# Antibody Fv design against a Pyrodictium delaneyi UPF0033 domain-containing protein

Target, the UPF0033 domain-containing protein from Pyrodictium delaneyi: MAQQGEVVDLRGKICPEPYVRAMKLLEQAPKGSVLRIVMDSWRRVIMLVSAVKALGMKVDVAKHDEKSFLITIEKSVEEKKEKS

Starting Fv, numbered sequentially along each chain: VH: EVQLQQSGPELVQPGASVKISCKTSGYDFYFFVDHWVKQSHGKSLEWIGGILPYRGATSYKQSFKDKATLTVDKSSSTAYMELNSLTSEDSAVYYCATDPAEYWGQGTLVTVSA VL: DILLTQSPAILSVSPGERVSFSCRASQSTKKFLHWFQQRINGSPRLLIEYTSELISGIPSRFSGSGSGTDFTLTINSVESEDIADYYCQQTFSSPYTFGSGTKLEIK

This is the structural model for those sequences.
Amino acid sequence: MAQQGEVVDLRGKICPEPYVRAMKLLEQAPKGSVLRIVMDSWRRVIMLVSAVKALGMKVDVAKHDEKSFLITIEKSVEEKKEKS
Amino acid sequence: EVQLQQSGPELVQPGASVKISCKTSGYDFYFFVDHWVKQSHGKSLEWIGGILPYRGATSYKQSFKDKATLTVDKSSSTAYMELNSLTSEDSAVYYCATDPAEYWGQGTLVTVSA
Amino acid sequence: DILLTQSPAILSVSPGERVSFSCRASQSTKKFLHWFQQRINGSPRLLIEYTSELISGIPSRFSGSGSGTDFTLTINSVESEDIADYYCQQTFSSPYTFGSGTKLEIK
């Protein structure tokens, strides 16, 4: 269980595209850190989960409220089981 | 506007390899997964795999893991798929597409001569 | 893997008729079920995403519905340019999978 990390709220944001913002946050995050992102679009949640899993990182999705989700990502080193 | 331009048709011999390109424009290539899809003549679409240009991370359908290799060249916003050890079963049209698959390349016909 | 079964394989209708395409999933895709049109010699064209969301530029005669494992694409009044193969796709779980397709013929 990660011990810290501020929640980044990307609900209702259209510009810049919330998925792109989430990926930039992931890119900039320190190795070994935990990102917590709130999104309110299933399309974007699934895209983010798919990308994070392709990167070999742990990801969890939980309900945040009626119309939104909390995505928790543990940033790790790539080179898991998948070939790059 | 978003465009995916694929390389032209390939006629190849059994046992050879082919590398198909998919040049993208009009969107942020770096963070979007590029998907590849096979369509044999008269058959349905079959997802091969995807690649995320950020770190070159790949995901493959298990049946394609030893057949296809996905790569990217970030500087040219071009995705590539290499198919190895070609047989007649690999003759198909191959597409690249965005994620979500709103935009598709025009397709690349690969014909493996008997 | 989530298997998508489309039925029937061929639909033959007259212009102006209402037609429905069926797609059944072997397990829940939630709502991550999408519909594509492919005309002869053309690339697939996304019509409907997320079960029912019409893609910009697609005629309003197309609609999608369903949930869980049963999904439907409907053309309210078929036009001759709708002659094509139609495929469903799920993107809920890797590997992504497509249905076997339904061919629409116009009498």

All structures and outcomes here came from computational prediction, not measurement, and real binding may differ.

## 1. Heavy Arg55→Gly

Following heavy Arg55→Gly, the complex was predicted to be about equally stable. In CDR-H2, the arginine had packed against target Leu55 and formed a salt bridge with target Glu78. Glycine only grazed Leu55, while heavy Tyr54 gained contact with target Met23. The salt bridge seemed dispensable in this setting, and the starting design remained the incumbent.

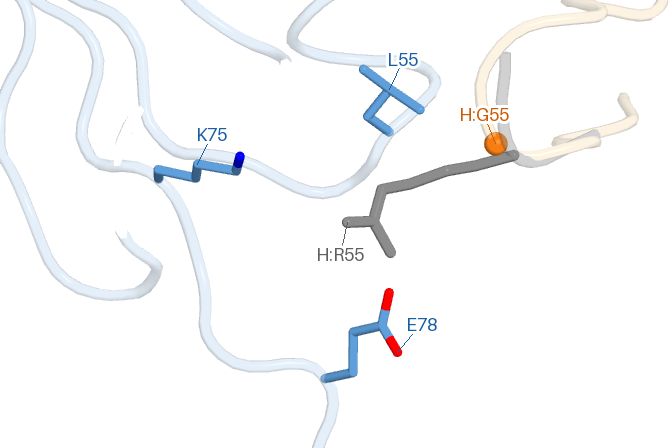
Heavy Arg55→Gly, with the old side chain in gray, the new in orange, and target Leu55, Lys75 and Glu78 in blue. Dashes in these pictures mark polar contacts in a single prediction; the text goes by what most predictions agree on, which may be fewer bonds.

## 2. Heavy Ala57→Pro

Predicted binding under heavy Ala57→Pro was severely impaired. The CDR-H2 alanine had rested against target Ala54 and Leu55, but the mutant could not be placed reliably on the target. Proline restricts the backbone, which this version of the Fv may not have accommodated. The substitution was dropped.

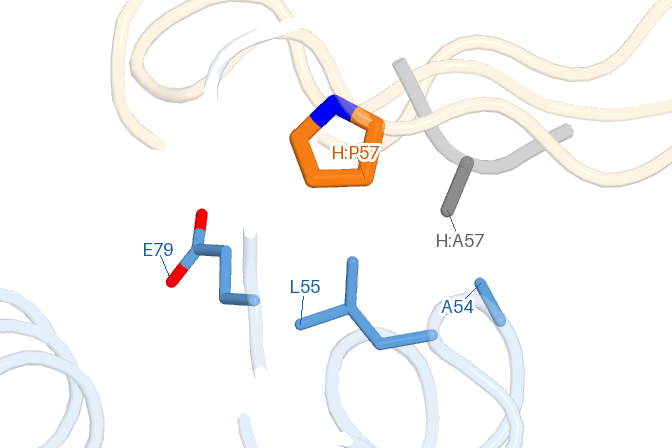
Heavy Ala57→Pro beside target Ala54, Leu55 and Glu79.

## 3. Heavy Phe31→Tyr

Heavy Phe31→Tyr was flagged as probably tighter than the incumbent. The CDR-H1 phenylalanine had packed against target Met23, Lys24 and Glu27, with a backbone hydrogen bond to target Tyr19. Tyrosine kept that bond and the Met23 and Lys24 contacts, reached target Val20, and hydrogen-bonded to Glu27. A ring tipped with a hydroxyl plausibly suited a helix face offering nonpolar surface beside a carboxylate. This mutant became the incumbent.

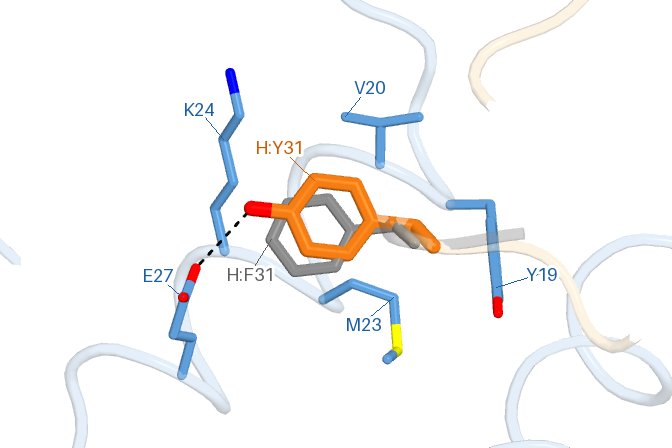
Heavy Phe31→Tyr against target Tyr19, Val20, Met23, Lys24 and Glu27.

## 4. Heavy Tyr30→Ile + Tyr31→Trp

Under heavy Tyr30→Ile + Tyr31→Trp, the modelled interface became neither stronger nor weaker. Both tyrosines had hydrogen-bonded to target Glu27. Ile30 made no lasting contact, while Trp31 kept the packing and backbone bond of its predecessor but not the bond to Glu27.

Heavy Tyr54 bonded to Glu27 instead, giving up target Leu55 and its hydrogen bond to target Glu79, and heavy Arg55 lost a salt bridge to Glu79. Heavy Ser59 and Pro100 gained contacts with target Ala54 and Ile46, respectively. Gains and losses apparently balanced, and the incumbent stayed.

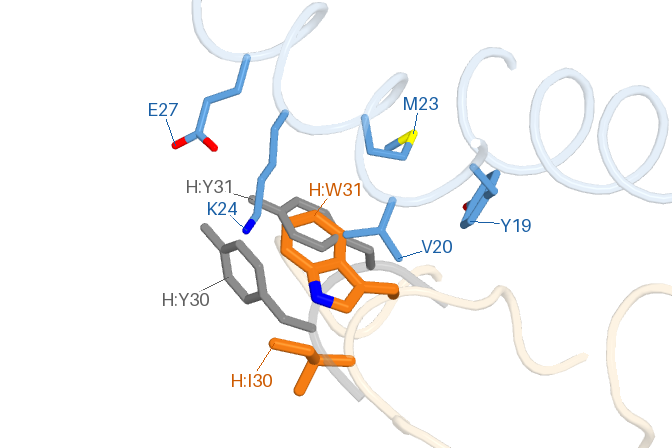
Heavy Tyr30→Ile + Tyr31→Trp near target Tyr19, Val20, Met23, Lys24 and Glu27.

## 5. Heavy Phe32→Ile + light Glu49→Asp

Versus the incumbent, heavy Phe32→Ile + light Glu49→Asp was predicted to bind worse. The CDR-H1 phenylalanine had spanned target Tyr19, Val20 and Met47, whereas isoleucine reached only Met47. In the light framework, the shorter aspartate kept the salt bridge to target Arg43 but no longer packed against it. Heavy Tyr54 also lost its bond to target Glu79. Either shortened side chain could have been responsible, and neither was kept.

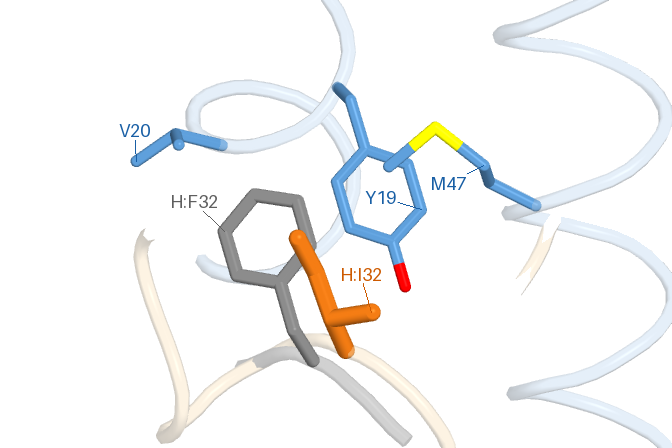
Heavy Phe32→Ile facing target Tyr19, Val20 and Met47.

## 6. Heavy Tyr31→Thr

Following heavy Tyr31→Thr, the predicted complex was far less stable, and no dependable binding arrangement emerged. Threonine has a hydroxyl but is probably too short to cover target Val20, Met23 and Lys24 or to reach Glu27. Since phenylalanine, tyrosine and tryptophan had all been accommodated, a large ring appeared to be the main requirement. Tyr31 stayed.

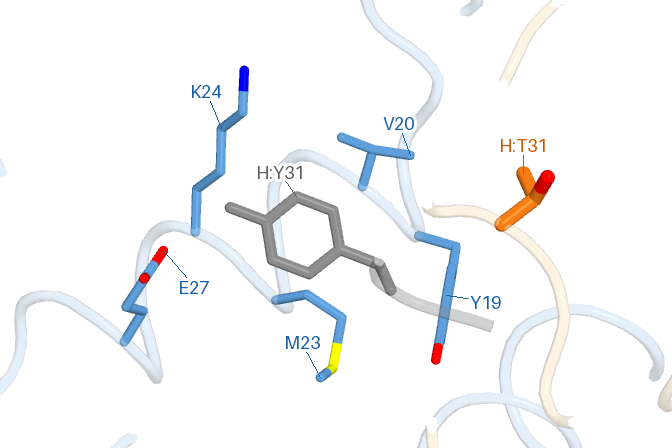
Heavy Tyr31→Thr, overlaid on the incumbent's pose, with target Tyr19, Val20, Met23, Lys24 and Glu27.

## 7. Heavy Arg55→Gly + Asp99→Ser

Computed binding under heavy Arg55→Gly + Asp99→Ser was impaired. In this incumbent, Arg55 packed against target Leu55, Glu79 and Lys80, hydrogen-bonded to the Glu78 backbone and formed a salt bridge with Glu79. Glycine held none of these, and heavy Tyr54 lost its Glu79 bond. In CDR-H3, Ser99 only brushed target Met47 and Ser50, as aspartate had.

The arginine may have mattered more than in the first mutant, now that it engaged the target loop more fully, but a cost from serine could not be excluded. The pair was discarded.

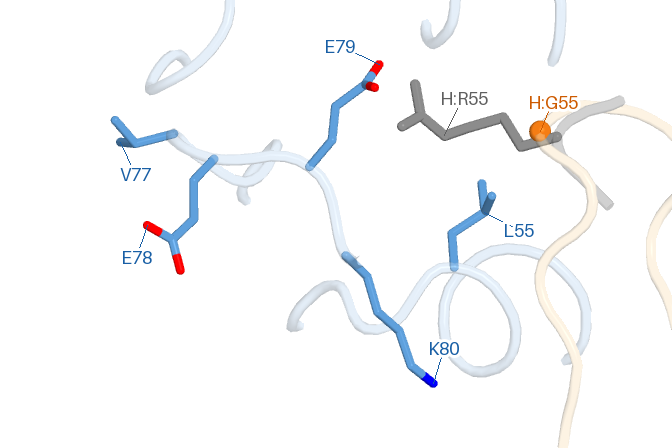
Heavy Arg55→Gly with target Leu55, Val77, Glu78, Glu79 and Lys80.

## 8. Heavy Arg55→Asp + Asp99→Ser

Heavy Arg55→Asp + Asp99→Ser was flagged as probably much looser than the incumbent. Asp55 made only glancing contact with target Lys80, Ser99 remained marginal, and the Fv shifted. Heavy Tyr30 gained packing with target Glu27 and light Glu49 with target Ile46, but heavy Leu52 left target Ala51 and heavy Tyr54 lost its Glu79 bond.

This mutant differed from the previous one only at heavy position 55, so its larger penalty suggested that a carboxylate was repelled by target Glu78 and Glu79. It was not kept.

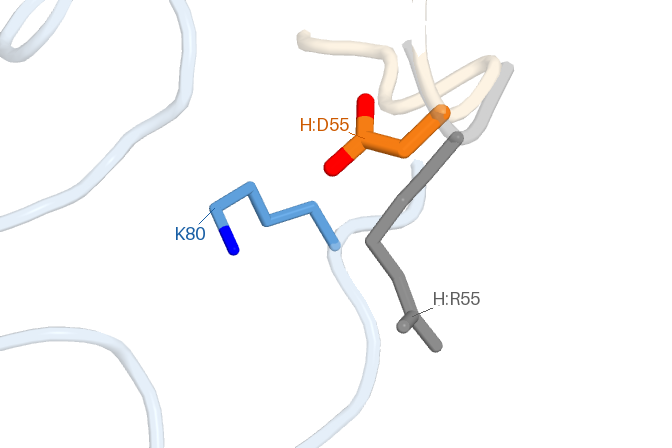
Heavy Arg55→Asp near target Lys80, with the old binder overlaid on the new pose.

## 9. Heavy Arg55→Gln + Glu102→Trp

Under heavy Arg55→Gln + Glu102→Trp, the interface was predicted to become far weaker, with no trustworthy pose. The substitutions removed the charges behind separate salt bridges, from Arg55 to target Glu79 and from Glu102 in CDR-H3 to target Arg43. Losing either, or adding tryptophan's bulk, could have caused the decline. The incumbent stood.

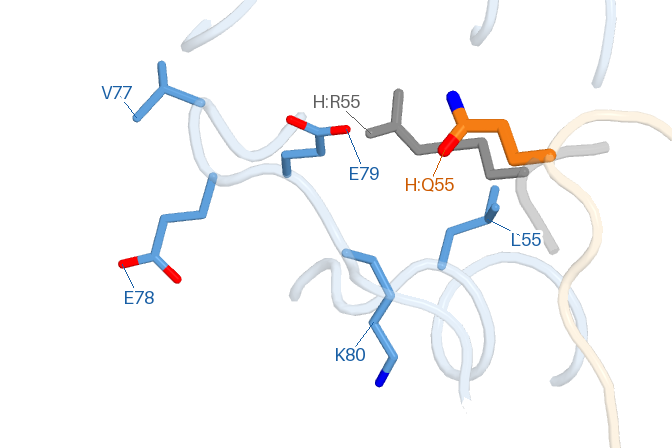
Heavy Arg55→Gln with target Leu55, Val77, Glu78, Glu79 and Lys80.

## 10. Heavy Asp99→Lys

Versus the incumbent, heavy Asp99→Lys was expected to bind worse. Aspartate had lightly touched target Met47 and Ser50, and lysine just as lightly touched Met47 and Arg43. Reversing the charge near Arg43 may have been unfavorable even without close contact. Farther away, heavy Arg55 came near the like-charged target Lys75, and heavy Tyr54 lost its Glu79 bond. Asp99 was retained.

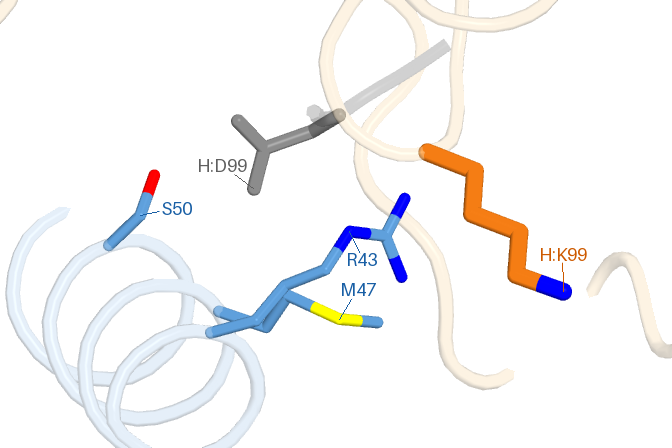
Heavy Asp99→Lys near target Arg43, Met47 and Ser50.

## 11. Heavy Tyr54→Phe

Following heavy Tyr54→Phe, the modelled complex was less stable. The CDR-H2 ring still packed against target Met23, Glu27 and Leu55, but both packing and hydrogen bonding with target Glu79 disappeared, and the pose moved. Because only the hydroxyl had been removed, it probably helped position the Fv by bonding to a target carboxylate. Tyrosine stayed.

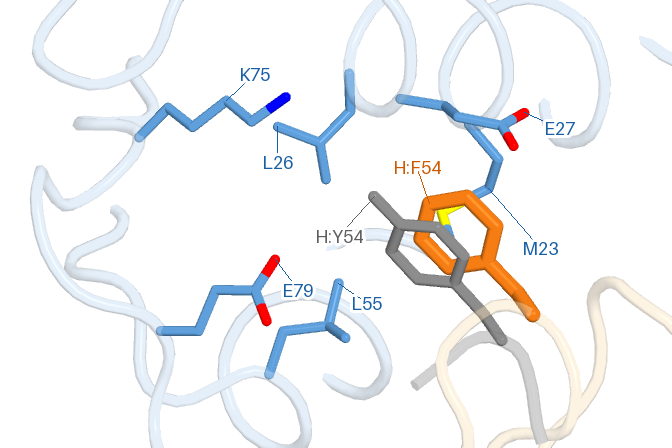
Heavy Tyr54→Phe among target Met23, Leu26, Glu27, Leu55, Lys75 and Glu79.

## 12. Heavy Tyr54→Arg + Asp99→Ser

Predicted binding under heavy Tyr54→Arg + Asp99→Ser was greatly impaired. Arg54 formed a salt bridge with target Glu27 but lost the ring's packing and the Glu79 bond. Heavy Arg55 also switched from Glu79 to Glu27, while heavy Tyr31 lost its bond there. Heavy Ser99 and His35 hydrogen-bonded to target Ser50, and light Phe32 reached target Val61.

The new polar contacts apparently could not replace an aromatic ring against target Met23 and Leu55, though serine's share was not isolated. Neither substitution was kept.

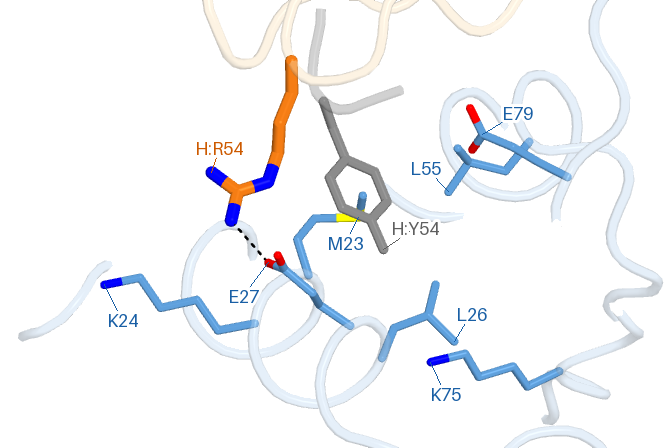
Heavy Tyr54→Arg with target Met23, Glu27, Leu55 and Glu79 among the residues drawn.

## 13. Heavy Tyr31→Trp + Val33→Phe

Heavy Tyr31→Trp + Val33→Phe was flagged as probably tighter than the incumbent. Trp31 kept the backbone bond to target Tyr19 and the packing on Val20, Met23 and Lys24, and lay against Glu27 instead of hydrogen-bonding to it. Also in CDR-H1, Val33 had touched only target Ala51, whereas phenylalanine covered Ser50, Ala51 and Ala54.

Such small helical residues plausibly left room for a ring, although the two substitutions were not tested separately. Both passed into the new incumbent.

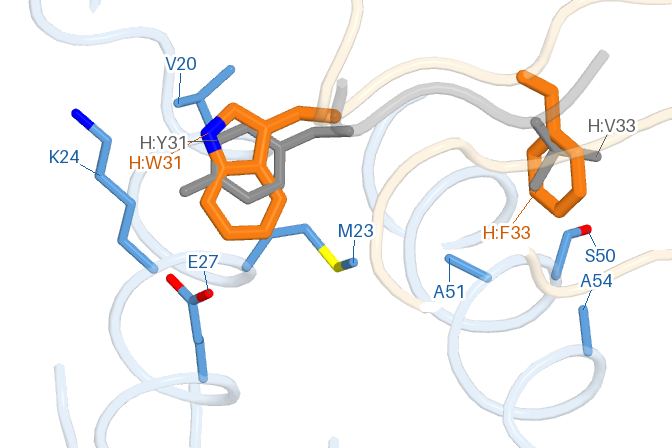
Heavy Tyr31→Trp + Val33→Phe with target Val20, Met23, Lys24, Glu27, Ser50, Ala51 and Ala54.

## 14. Heavy Trp31→Tyr + Ala57→Pro

Under heavy Trp31→Tyr + Ala57→Pro, the predicted interface became stronger. Tyr31 restored the hydrogen bond to target Glu27, and Pro57 packed against target Ala54 and Leu55 as alanine had. Light Lys31 gained contact with target Trp42, and light Tyr50 with target Ile46.

Proline had fared very poorly in the starting design, so its effect seemed to depend on context, perhaps on heavy Tyr31 or on heavy Phe33, which shared Ala54 with it. The contacts did not explain the reversal or show which substitution brought the gain. This mutant became the incumbent.

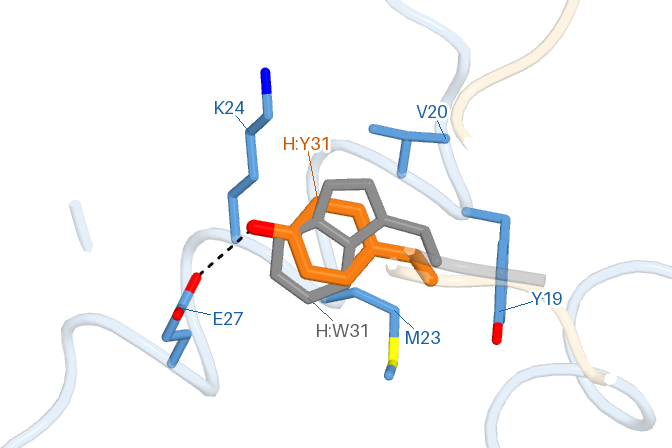
Heavy Trp31→Tyr against target Tyr19, Val20, Met23, Lys24 and Glu27.

## 15. Heavy Tyr54→His

Versus the incumbent, heavy Tyr54→His was predicted to bind far worse, and its placement on the target was unresolved. Histidine is aromatic and can hydrogen-bond, but it is shorter and more polar than tyrosine. It probably could not both cover target Met23 and Leu55 and reach Glu79. Tyr54 was retained.

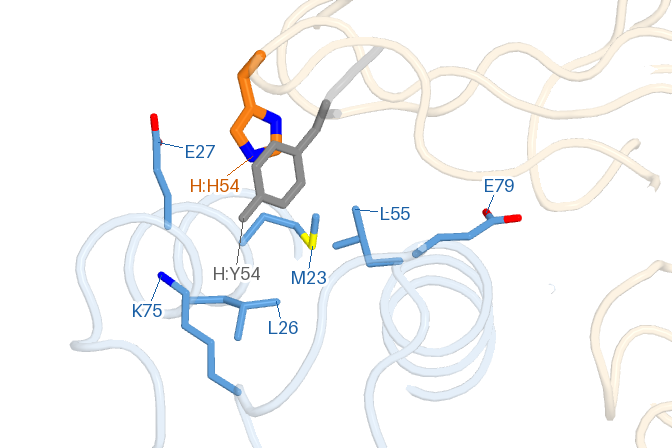
Heavy Tyr54→His among target Met23, Leu26, Glu27, Leu55, Lys75 and Glu79.

## 16. Heavy Asp28→Gln + light Phe32→Tyr

Following heavy Asp28→Gln + light Phe32→Tyr, the computed complex was less stable. Gln28 in CDR-H1 still packed against target Val20, and Tyr32 in CDR-L1 still packed against target Ile46. The unchanged contacts left the decline unexplained, and the incumbent stayed.

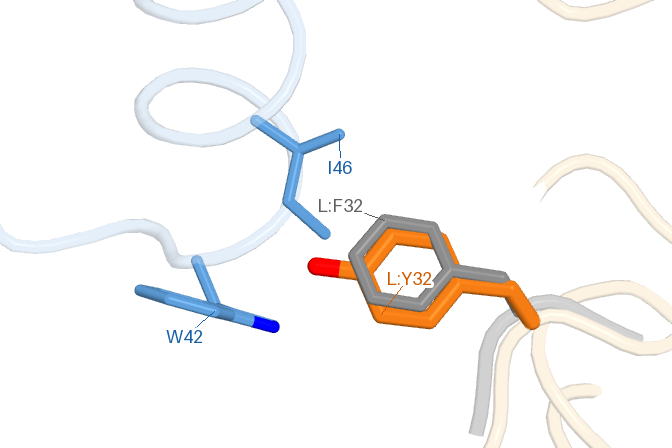
Light Phe32→Tyr beside target Trp42 and Ile46.

## The final design and what the target favored

The best design was mutant 14, carrying heavy Phe31→Tyr + Val33→Phe + Ala57→Pro relative to the start. It had a confidently modelled interface and was predicted to bind far better than the starting Fv.

Final sequence: VH: EVQLQQSGPELVQPGASVKISCKTSGYDFYYFFDHWVKQSHGKSLEWIGGILPYRGPTSYKQSFKDKATLTVDKSSSTAYMELNSLTSEDSAVYYCATDPAEYWGQGTLVTVSA VL: DILLTQSPAILSVSPGERVSFSCRASQSTKKFLHWFQQRINGSPRLLIEYTSELISGIPSRFSGSGSGTDFTLTINSVESEDIADYYCQQTFSSPYTFGSGTKLEIK

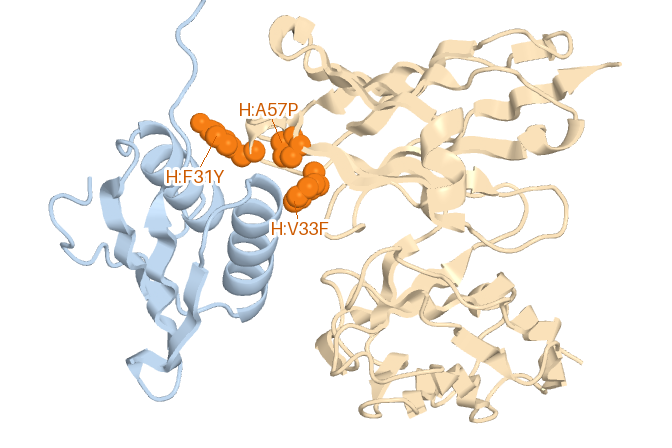
The final complex, with the target in pale blue, the binder in pale orange and side chains that differ from the start as orange spheres.

The predictions favored aromatic coverage of the target's helices, with hydroxyls placed to meet its glutamates. Heavy position 31 needed a large ring over target Val20, Met23 and Lys24, and tyrosine added a bond to Glu27, as did heavy Tyr30. Heavy position 54 preferred tyrosine, joining target Met23 and Leu55 to Glu79. Heavy Phe32 spanned target Tyr19, Val20 and Met47, and heavy Phe33 covered Ser50, Ala51 and Ala54, though neither was tested alone. Nonpolar heavy Leu52 and Pro57 flanked target Leu55, while light Lys31, Phe32 and Tyr50 covered the Trp42 and Ile46 patch.

Complementary charges bordered this surface, with heavy Arg55 at target Glu79 and light Glu49 at target Arg43. The predictions argued against an acid at heavy 55, lysine at heavy 99, a small side chain at heavy 31, and trading the heavy Tyr54 ring or hydroxyl for other chemistry. They supported proline at heavy 57 only in the company of heavy Tyr31 and Phe33.